# A nanobody against an EthD domain, side chain by side chain

The target is an EthD domain-containing protein: MIKVVAVIKAKPELSREEFLHFWNVEHPDYVRKLPGILRYRQNPAIDHRKPWPYSGMAELWFASVADVKVAYEGPEGKELFDHEHHFLADMEWFLAEEVDVPLTPGE

The starting binder is a nanobody, or VHH: EVQLVESGGGLVQPGRSLTLSCAASGFSVRFYTLGWYRQAPGKQRELVAAILQRITEYADSVKGRFTISRDNAKNSIYLQMNSLRPEDTALYYCAAYFVNLLDSDYWGQGTQVTVSS

This is the structural model for those sequences.
């Protein structure tokens, strides 16, 4: 299993409320259409009196690297990226594995 | 349809500069490792520069003279070539590959750069 980790910055002209509407409310419909998508999580940066270095992070699970390529090259991936232009100023990504680390050794 | 189209090659004198461009269609460049390769007559194709997001890599022979960059909004990558030398004469190719996935590479047709007096 492969995870896409996407670290995002909102367009500076958007309020936090406007940004979260695009991302939390509108954007999931585009992600749901991705072929091979297995799981999706959004992690908005919590409200803060100073700017965070990022606005949030998204996690998308696929079975393999090849499935990520297929999803993002297809028409569904194109529509997803076109939607991002409404609310993202920047996005950086990497492919990740998960390592489960028990907090109590031996459990 | 996936395409990579190079432009900006030409004949230039030693010490001058050129900017190569590569326009991509059919995929988003932001998710690919993008590179410039070159092949001189009688030589093997060699990596000149590569970029993945903000991480760049350069051949030793071009470090400090060449700069790779990309523009996600224009779906394009560039190679700024400064202080050109006769040994930089080659056919320059744009290429894209996805992570370490074999047999997924895309290649352009190439643009000729000739550096001579």
């Amino acid at each position: 299993m492969i995870k896409v980790v996407a670290v995002i910055k909102a367009k500076p002209e958007l309020s936090r409320e406007e940004f979260l509407h695009f991302w939390n409310v509108e954007h999931p419909d585009y992600v749901r259409k991705l072929p091979g998508i297995l799981r999706y999580r959004q992690n908005p940066a919590i409200d803060h009196r100073k700017p965070w270095p990022y606005s949030g992070m998204a996690e998308l699970w696929f079975a393999s690297v090849a499935d990520v390529k297929v999803a993002y090259e297809g028409p569904e991936g194109k529509e997803l990226f076109d939607h991002e232009h409404h609310f993202l100023a920047d996005m950086e990504w990497f492919l990740a594995e998960e390592v489960d680390v028990p907090l109590t050794p031996g459990e | 349809e996936v395409q990579l189209v190079e432009s900006g090659g030409g004949l230039v004198q030693p010490g001058r500069s050129l900017t190569l461009s590569c326009a991509a269609s059919g995929f988003s460049v932001r998710f690919y490792t993008l590179g410039w390769y070159r092949q001189a007559p009688g030589k093997q194709r060699e990596l000149v520069a590569a970029i993945l997001q903000r991480i760049t890599e350069y051949a030793d022979s071009v470090k400090g003279r060449f700069t790779i960059s990309r523009d996600n909004a224009k779906n394009s990558i560039y190679l700024q070539m400064n202080s050109l030398r006769p040994e930089d004469t080659a056919l320059y190719y744009c290429a894209a590959y996805f992570v370490n996935l074999l047999d997924s590479d895309y290649w352009g047709q190439g643009t000729q750069v000739t550096v001579s007096s």

The site has two parts. The target's helices present hydrophobic Val65, Val68, Tyr72 and Phe81 alongside charged Lys69 and Glu73, while a strand contributes acidic Asp90 and Glu92 and the broad indole ring of Trp93. Of the nanobody's three binding loops, CDR1 starts out against target Phe81 and Trp93, CDR2 meets the strand, and CDR3 lies along the helix bearing Val65 and Lys69.

All structures and changes in binding here are computed, not measured, and reflect how a structure prediction model rates each interface. Every mutant is built on and compared with the best design so far, called the baseline. Substitutions are always in the binder, and numbering runs sequentially along each chain, without an antibody scheme.

## The acidic strand and its aromatic neighbours

The first mutant combines Arg54Trp with Ser104Asn, and predicted binding is weaker. In the baseline, Arg54 forms salt bridges with target Asp90 and Glu92, while Ser104 rests against target Lys69. The mutant cannot be placed reliably, so its contacts are unknown. Losing a positive charge beside two carboxylates is a plausible cause, though Ser104Asn may contribute.

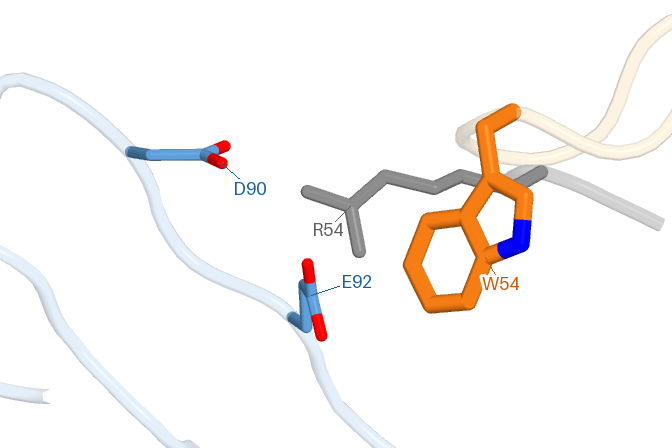
Arg54Trp beside target Asp90 and Glu92, with the old side chain in gray, the new one in orange and target residues in blue. Here and below, any dashes link polar atoms that lie close in one sampled model; the discussion ignores those that don't recur across predictions.

With Phe31Ile and Tyr32Arg, the modelled interface deteriorates. Phe31 normally nestles among target Phe81, Met91 and Trp93, and Tyr32 grazes target Lys69, Glu73 and Trp93. No dependable arrangement emerges for the mutant. A short, branched isoleucine may fit the hydrophobic patch poorly, or arginine may be unwelcome near Lys69.

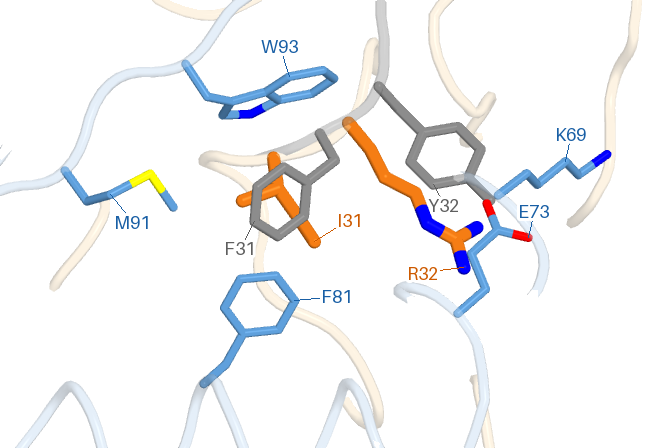
Phe31Ile and Tyr32Arg with target Lys69, Glu73, Phe81, Met91 and Trp93.

Ser28Thr, Arg54Lys and Asn100Leu together make predicted binding much stronger. Thr28 settles against target Phe81, which serine only brushes, and Lys54 keeps both salt bridges. Leu100 reaches target Val65, whereas asparagine has no consistent partner. Binder Phe31 also trades target Met91 for Val4. Extra hydrophobic contact probably helps, although no single substitution can take the credit. All three enter the baseline.

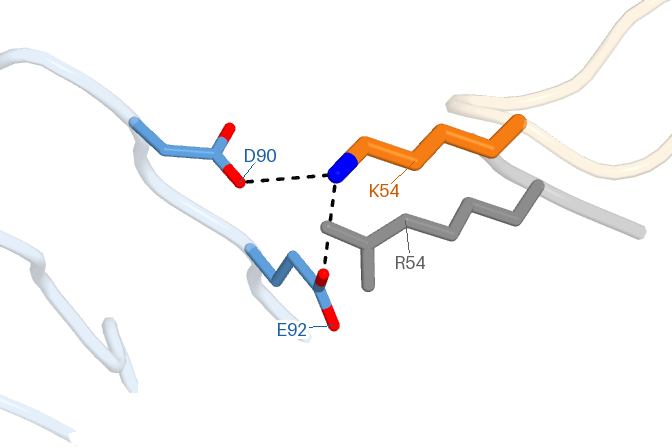
Arg54Lys facing target Asp90 and Glu92.

## CDR3 along the helix

The combination of Tyr32Glu, Leu100Ile and Leu101Arg makes the modelled interaction much weaker. In the baseline, both leucines touch target Val65, and Leu101 also covers target Ala66 and Lys69. The mutant's placement is uncertain, but charge repulsion is a reasonable suspect: Arg101 could approach target Lys69, and Glu32 replaces a tyrosine that skims target Glu73.

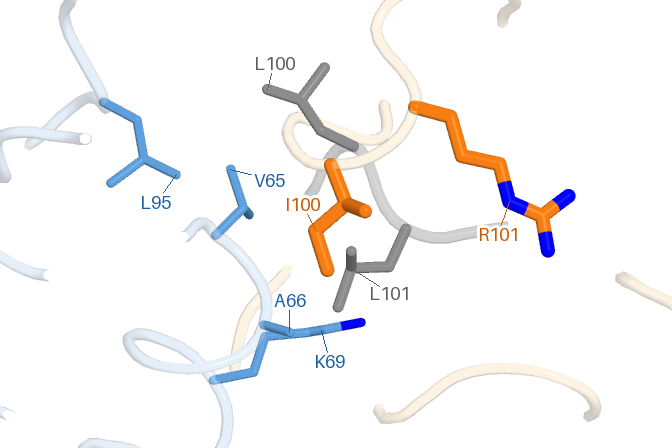
Leu100Ile and Leu101Arg near target Val65, Ala66, Lys69 and Leu95.

Predicted binding is weaker for Gly26Asn with Phe98Trp. Phe98 spans target Val65, Val68 and Lys69, but tryptophan gives up Val65. Binder Leu101 also loses Val65, and both it and Ser104 lose Lys69, suggesting that the larger ring displaces CDR3. Asn26, meanwhile, drops glycine's faint contact with target Glu73.

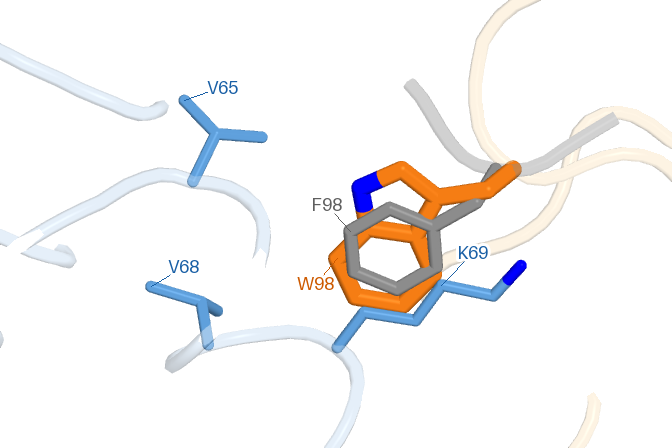
Phe98Trp against target Val65, Val68 and Lys69.

## Hydrophobic surfaces under CDR1 and CDR3

When Arg30Ile is paired with Phe31Met, the modelled interface improves. Ile30 keeps target Phe81 but gives up arginine's contact with Met91 and its salt bridge to Glu84. Met31 retains target Tyr72, Phe81 and Trp93 while releasing Val4.

Elsewhere, binder Thr28 now lies against target Glu73 and forms a hydrogen bond with it, backbone to backbone, and Tyr32 settles onto target Lys69. Binder Val99 loses contact with target Trp93, and Tyr106 its hydrogen bond to Lys69. The pair may let CDR1 seat more closely on the helix, and both substitutions are carried forward.

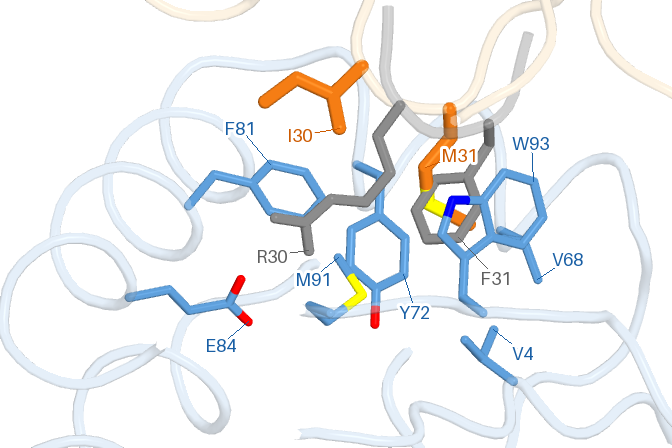
Arg30Ile and Phe31Met among target residues including Tyr72, Phe81, Glu84 and Trp93.

Phe98Thr alone leaves predicted binding far weaker. It removes the ring covering target Val65, Val68 and Lys69, and the model no longer finds a convincing way to dock the nanobody. Threonine is probably too small and polar for that surface, though the earlier tryptophan mutant suggests that bulk alone is not enough.

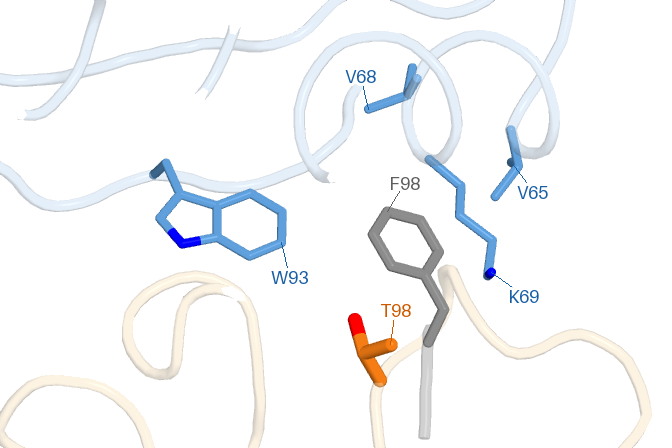
Phe98Thr with target Val65, Val68, Lys69 and Trp93.

## Polar contacts at target Glu73 and Trp93

With Tyr32Lys, the modelled interface deteriorates sharply. Tyrosine leans on target Lys69 and hydrogen-bonds to Glu73. Lysine instead makes a salt bridge with Glu73, and another appears between binder Asp105 and target Lys69. However, Thr28 loses its backbone bond to Glu73 and shifts to target Phe81, while Leu101 loses target Val65. Salt bridges compete with water, and these apparently cannot repay the disturbed fit.

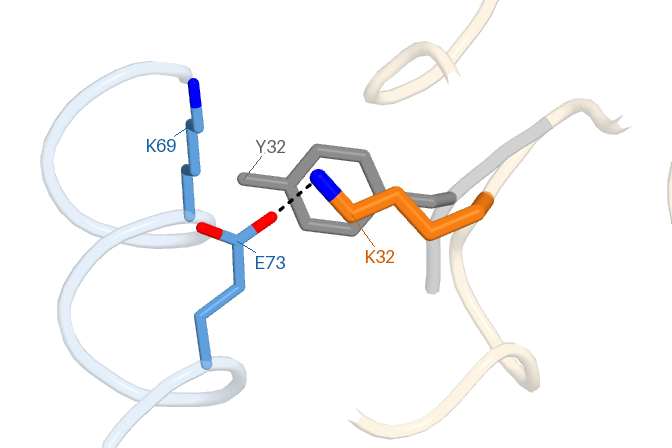
Tyr32Lys beside target Lys69 and Glu73.

The next mutant carries Thr28Lys, Gln53Phe and Lys54Arg, and its modelled interaction gets much weaker. In the baseline, Thr28 hydrogen-bonds to the backbone of target Glu73, and Gln53 to both the backbone and side chain of target Trp93. The mutant has no trustworthy placement. Since arginine at 54 makes the same salt bridges as lysine in the starting design, suspicion falls mainly on the other two substitutions.

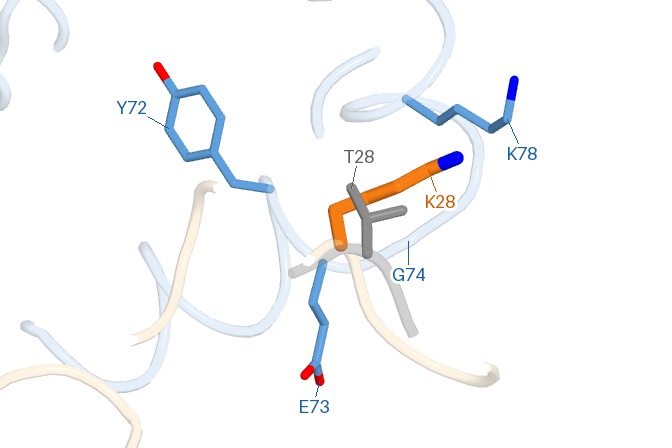
Thr28Lys, laid onto the baseline's pose, near target Tyr72, Glu73, Gly74 and Lys78.

Thr28Ser and Gln53Asn each remove one carbon, and together they weaken predicted binding. Ser28 preserves the bond between backbones at target Glu73 but lacks threonine's additional hydrogen bond there. Asn53 still touches and bonds to the side chain of target Trp93, yet misses its backbone. Precise reach seems to matter at one or both positions.

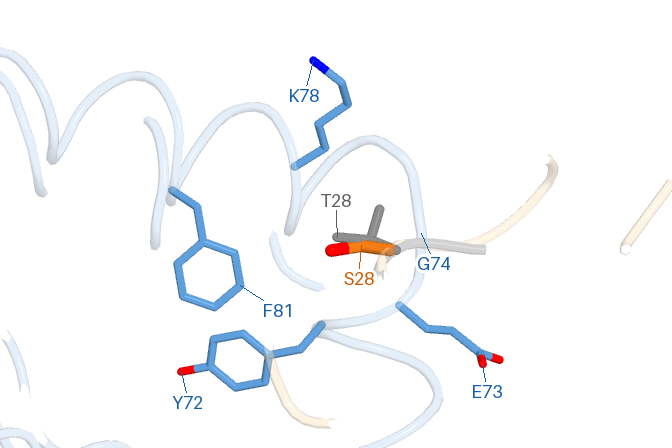
Thr28Ser with target Tyr72, Glu73, Gly74, Lys78 and Phe81.

## The edge of CDR3

Val99Pro makes the modelled interaction stronger. Valine only grazes target Val65 and Leu95, and proline sits just as lightly on Val65 and Trp93, so contacts do not explain the gain. Proline restricts backbone motion and may hold CDR3 in a suitable shape. It joins the baseline.

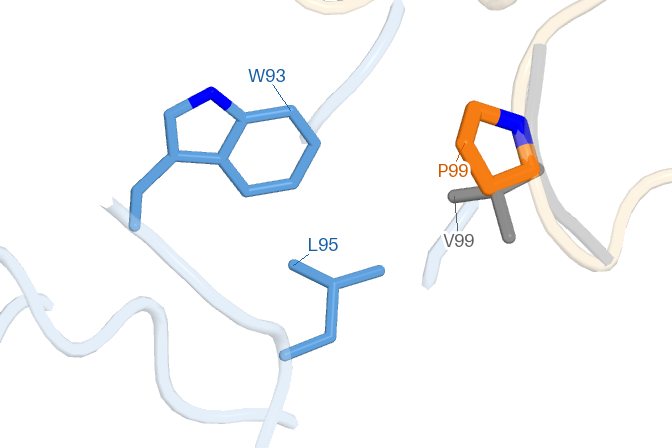
Val99Pro near target Trp93 and Leu95.

## CDR1 between target Glu73 and the aromatic patch

Predicted binding is much weaker with Met31Trp. Tryptophan keeps methionine's target partners, Tyr72, Phe81 and Trp93, and adds Met91, while binder Tyr106 gains hydrogen bonds to target Lys69 and Glu73. But Thr28 lets go of Glu73, and Tyr32 comes off Lys69. The bulky indole appears to win its contacts at the expense of the rest of CDR1.

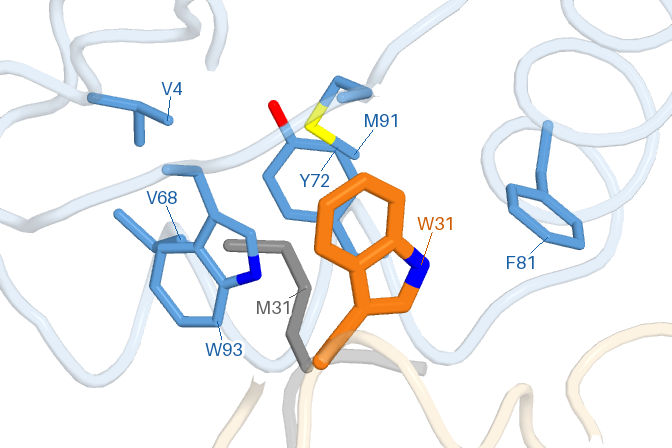
Met31Trp among target Val4, Val68, Tyr72, Phe81, Met91 and Trp93.

Combining Thr28Ser with Phe98Tyr causes a large deterioration in the modelled interface. Ser28 keeps the backbone bond and packing at target Glu73, and Tyr98 still covers target Val65, Val68 and Lys69. The contacts leave this result unexplained. A hydroxyl may be costly near the valines, but its effect cannot be separated from the loss of threonine's methyl group.

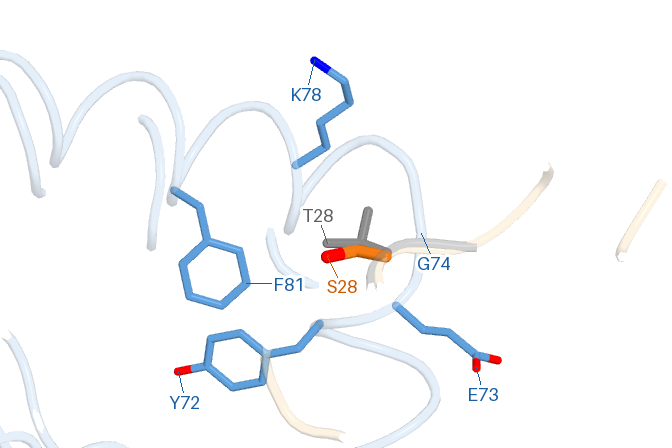
Thr28Ser near target Tyr72, Glu73, Gly74, Lys78 and Phe81.

On its own, Thr28Ile makes the modelled interaction far weaker. Isoleucine lies against target Lys78 and Phe81, abandoning threonine's packing and backbone bond at Glu73. In CDR2, Leu52 loses contact with target Trp93, and Gln53 loses its bond to that side chain. New hydrogen bonds from binder Ile30 and Tyr106 do not compensate. A larger, wholly nonpolar residue may draw the loop out of position.

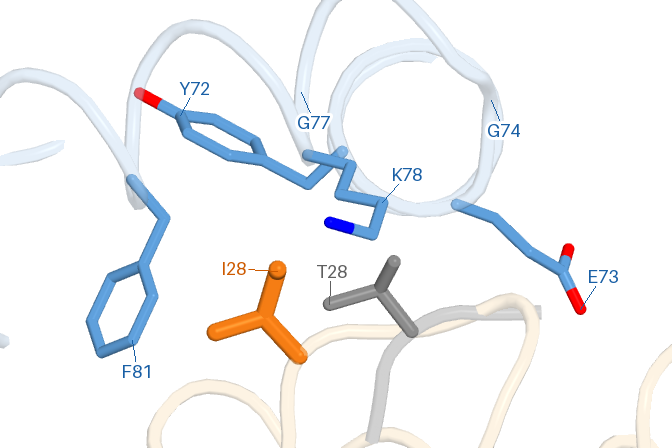
Thr28Ile with target residues including Glu73, Lys78 and Phe81.

For Thr28Asn plus Met31Tyr, predicted binding is much weaker. Asn28 leaves target Glu73 for Phe81, and Tyr31 adds target Met91 to methionine's contacts. Binder Ile30 loses Phe81, and Tyr32 shifts its packing from target Lys69 to Glu73. The pattern resembles Met31Trp, although here either substitution could be unseating CDR1.

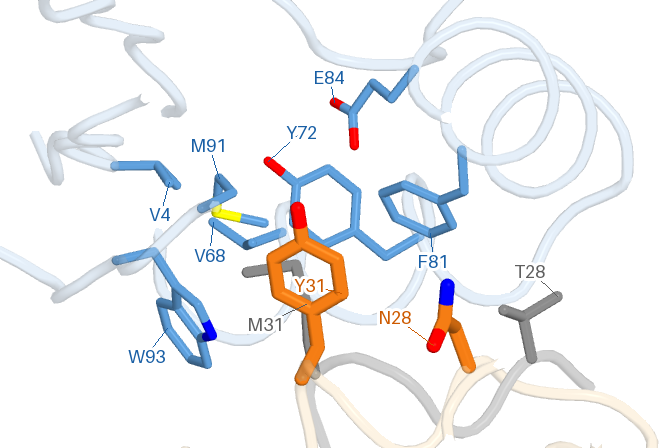
Thr28Asn and Met31Tyr amid target residues including Tyr72, Phe81, Met91 and Trp93.

## CDR2 around target Trp93

Leu52Ala leaves predicted binding essentially unchanged. Leucine touches target Trp93, whereas alanine has no lasting contact, and binder Lys54 gains some packing against target Glu92. The leucine contact therefore looks dispensable, but with no clear gain the baseline keeps Leu52.

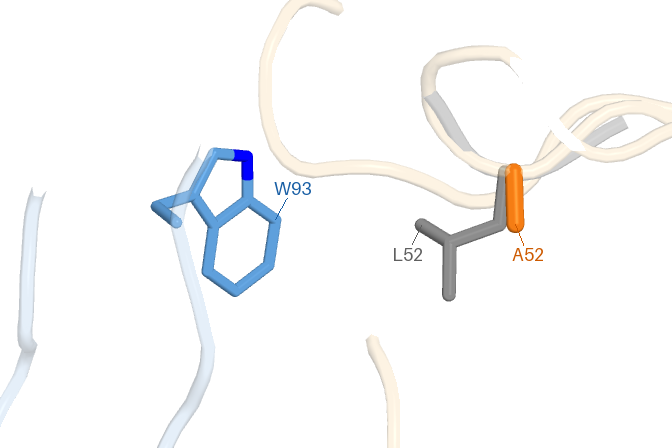
Leu52Ala beside target Trp93.

The modelled interface deteriorates greatly with Gln53Phe and Tyr106Trp. Phe53 still rests on target Trp93 but cannot supply glutamine's hydrogen bonds. Trp106 loses tyrosine's light touch on target Lys69 and Glu73. Binder Thr28 also detaches from Glu73, and Leu52 from Trp93. The missing hydrogen bonds are a likely cause, though neither substitution is tested alone.

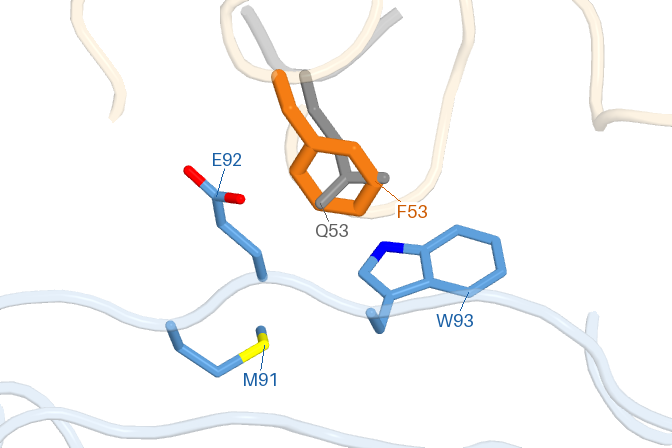
Gln53Phe with target Met91, Glu92 and Trp93.

With Gln53Asp, the modelled interaction gets weaker. Glutamine's packing and hydrogen bonds at target Trp93 give way to glancing contacts with Met91, Glu92 and Trp93. Aspartate is shorter, lacks the amide's hydrogen-bond donor and brings negative charge to an acidic strand, any of which could hurt.

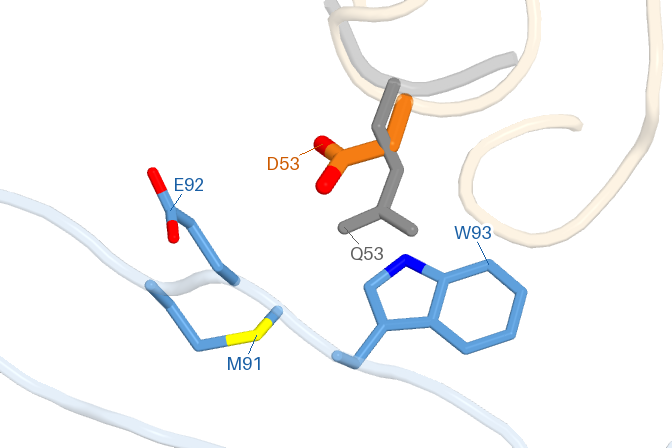
Gln53Asp facing target Met91, Glu92 and Trp93.

## The whole interface

The best design overall carries Ser28Thr, Arg30Ile, Phe31Met, Arg54Lys, Val99Pro and Asn100Leu. Its interface is modelled with confidence, and its predicted binding is much stronger than that of the starting nanobody.

Its sequence is: EVQLVESGGGLVQPGRSLTLSCAASGFTVIMYTLGWYRQAPGKQRELVAAILQKITEYADSVKGRFTISRDNAKNSIYLQMNSLRPEDTALYYCAAYFPLLLDSDYWGQGTQVTVSS

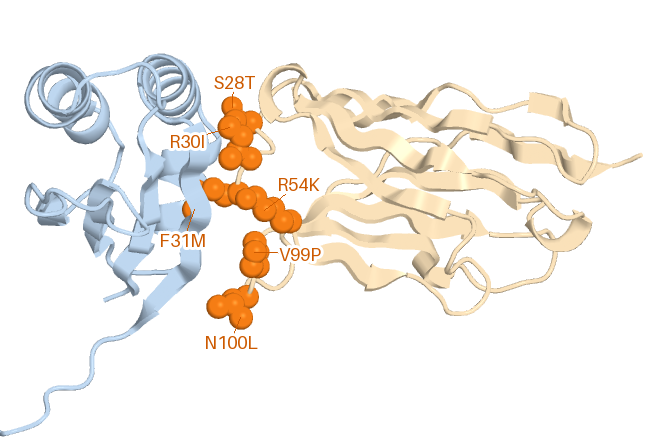
The final complex, with the target in pale blue, the binder in pale orange and side chains that differ from the start as orange spheres.

In CDR1, the predictions favor threonine at 28 against the backbone of target Glu73, and tyrosine at 32 spanning target Lys69 and Glu73. Between them, they favor moderately sized hydrophobic residues, Ile30 and Met31 as a pair, on the aromatic patch around target Phe81. In CDR2, they prefer glutamine at 53, whose amide reaches both the backbone and side chain of target Trp93, and apparently a positive charge at 54 for target Asp90 and Glu92. Position 52 tolerates trimming.

In CDR3, the favored arrangement has phenylalanine at 98 across target Val65, Val68 and Lys69, followed by proline at 99. Leucines at 100 and 101 also seem to suit that helix, though they are only varied alongside other substitutions.

The predictions argue against tryptophan at 31, isoleucine at 28, lysine at 32, a small polar residue at 98 and an acid at 53. Above all, they discourage adding a contact or salt bridge that costs CDR1 its backbone hold on target Glu73.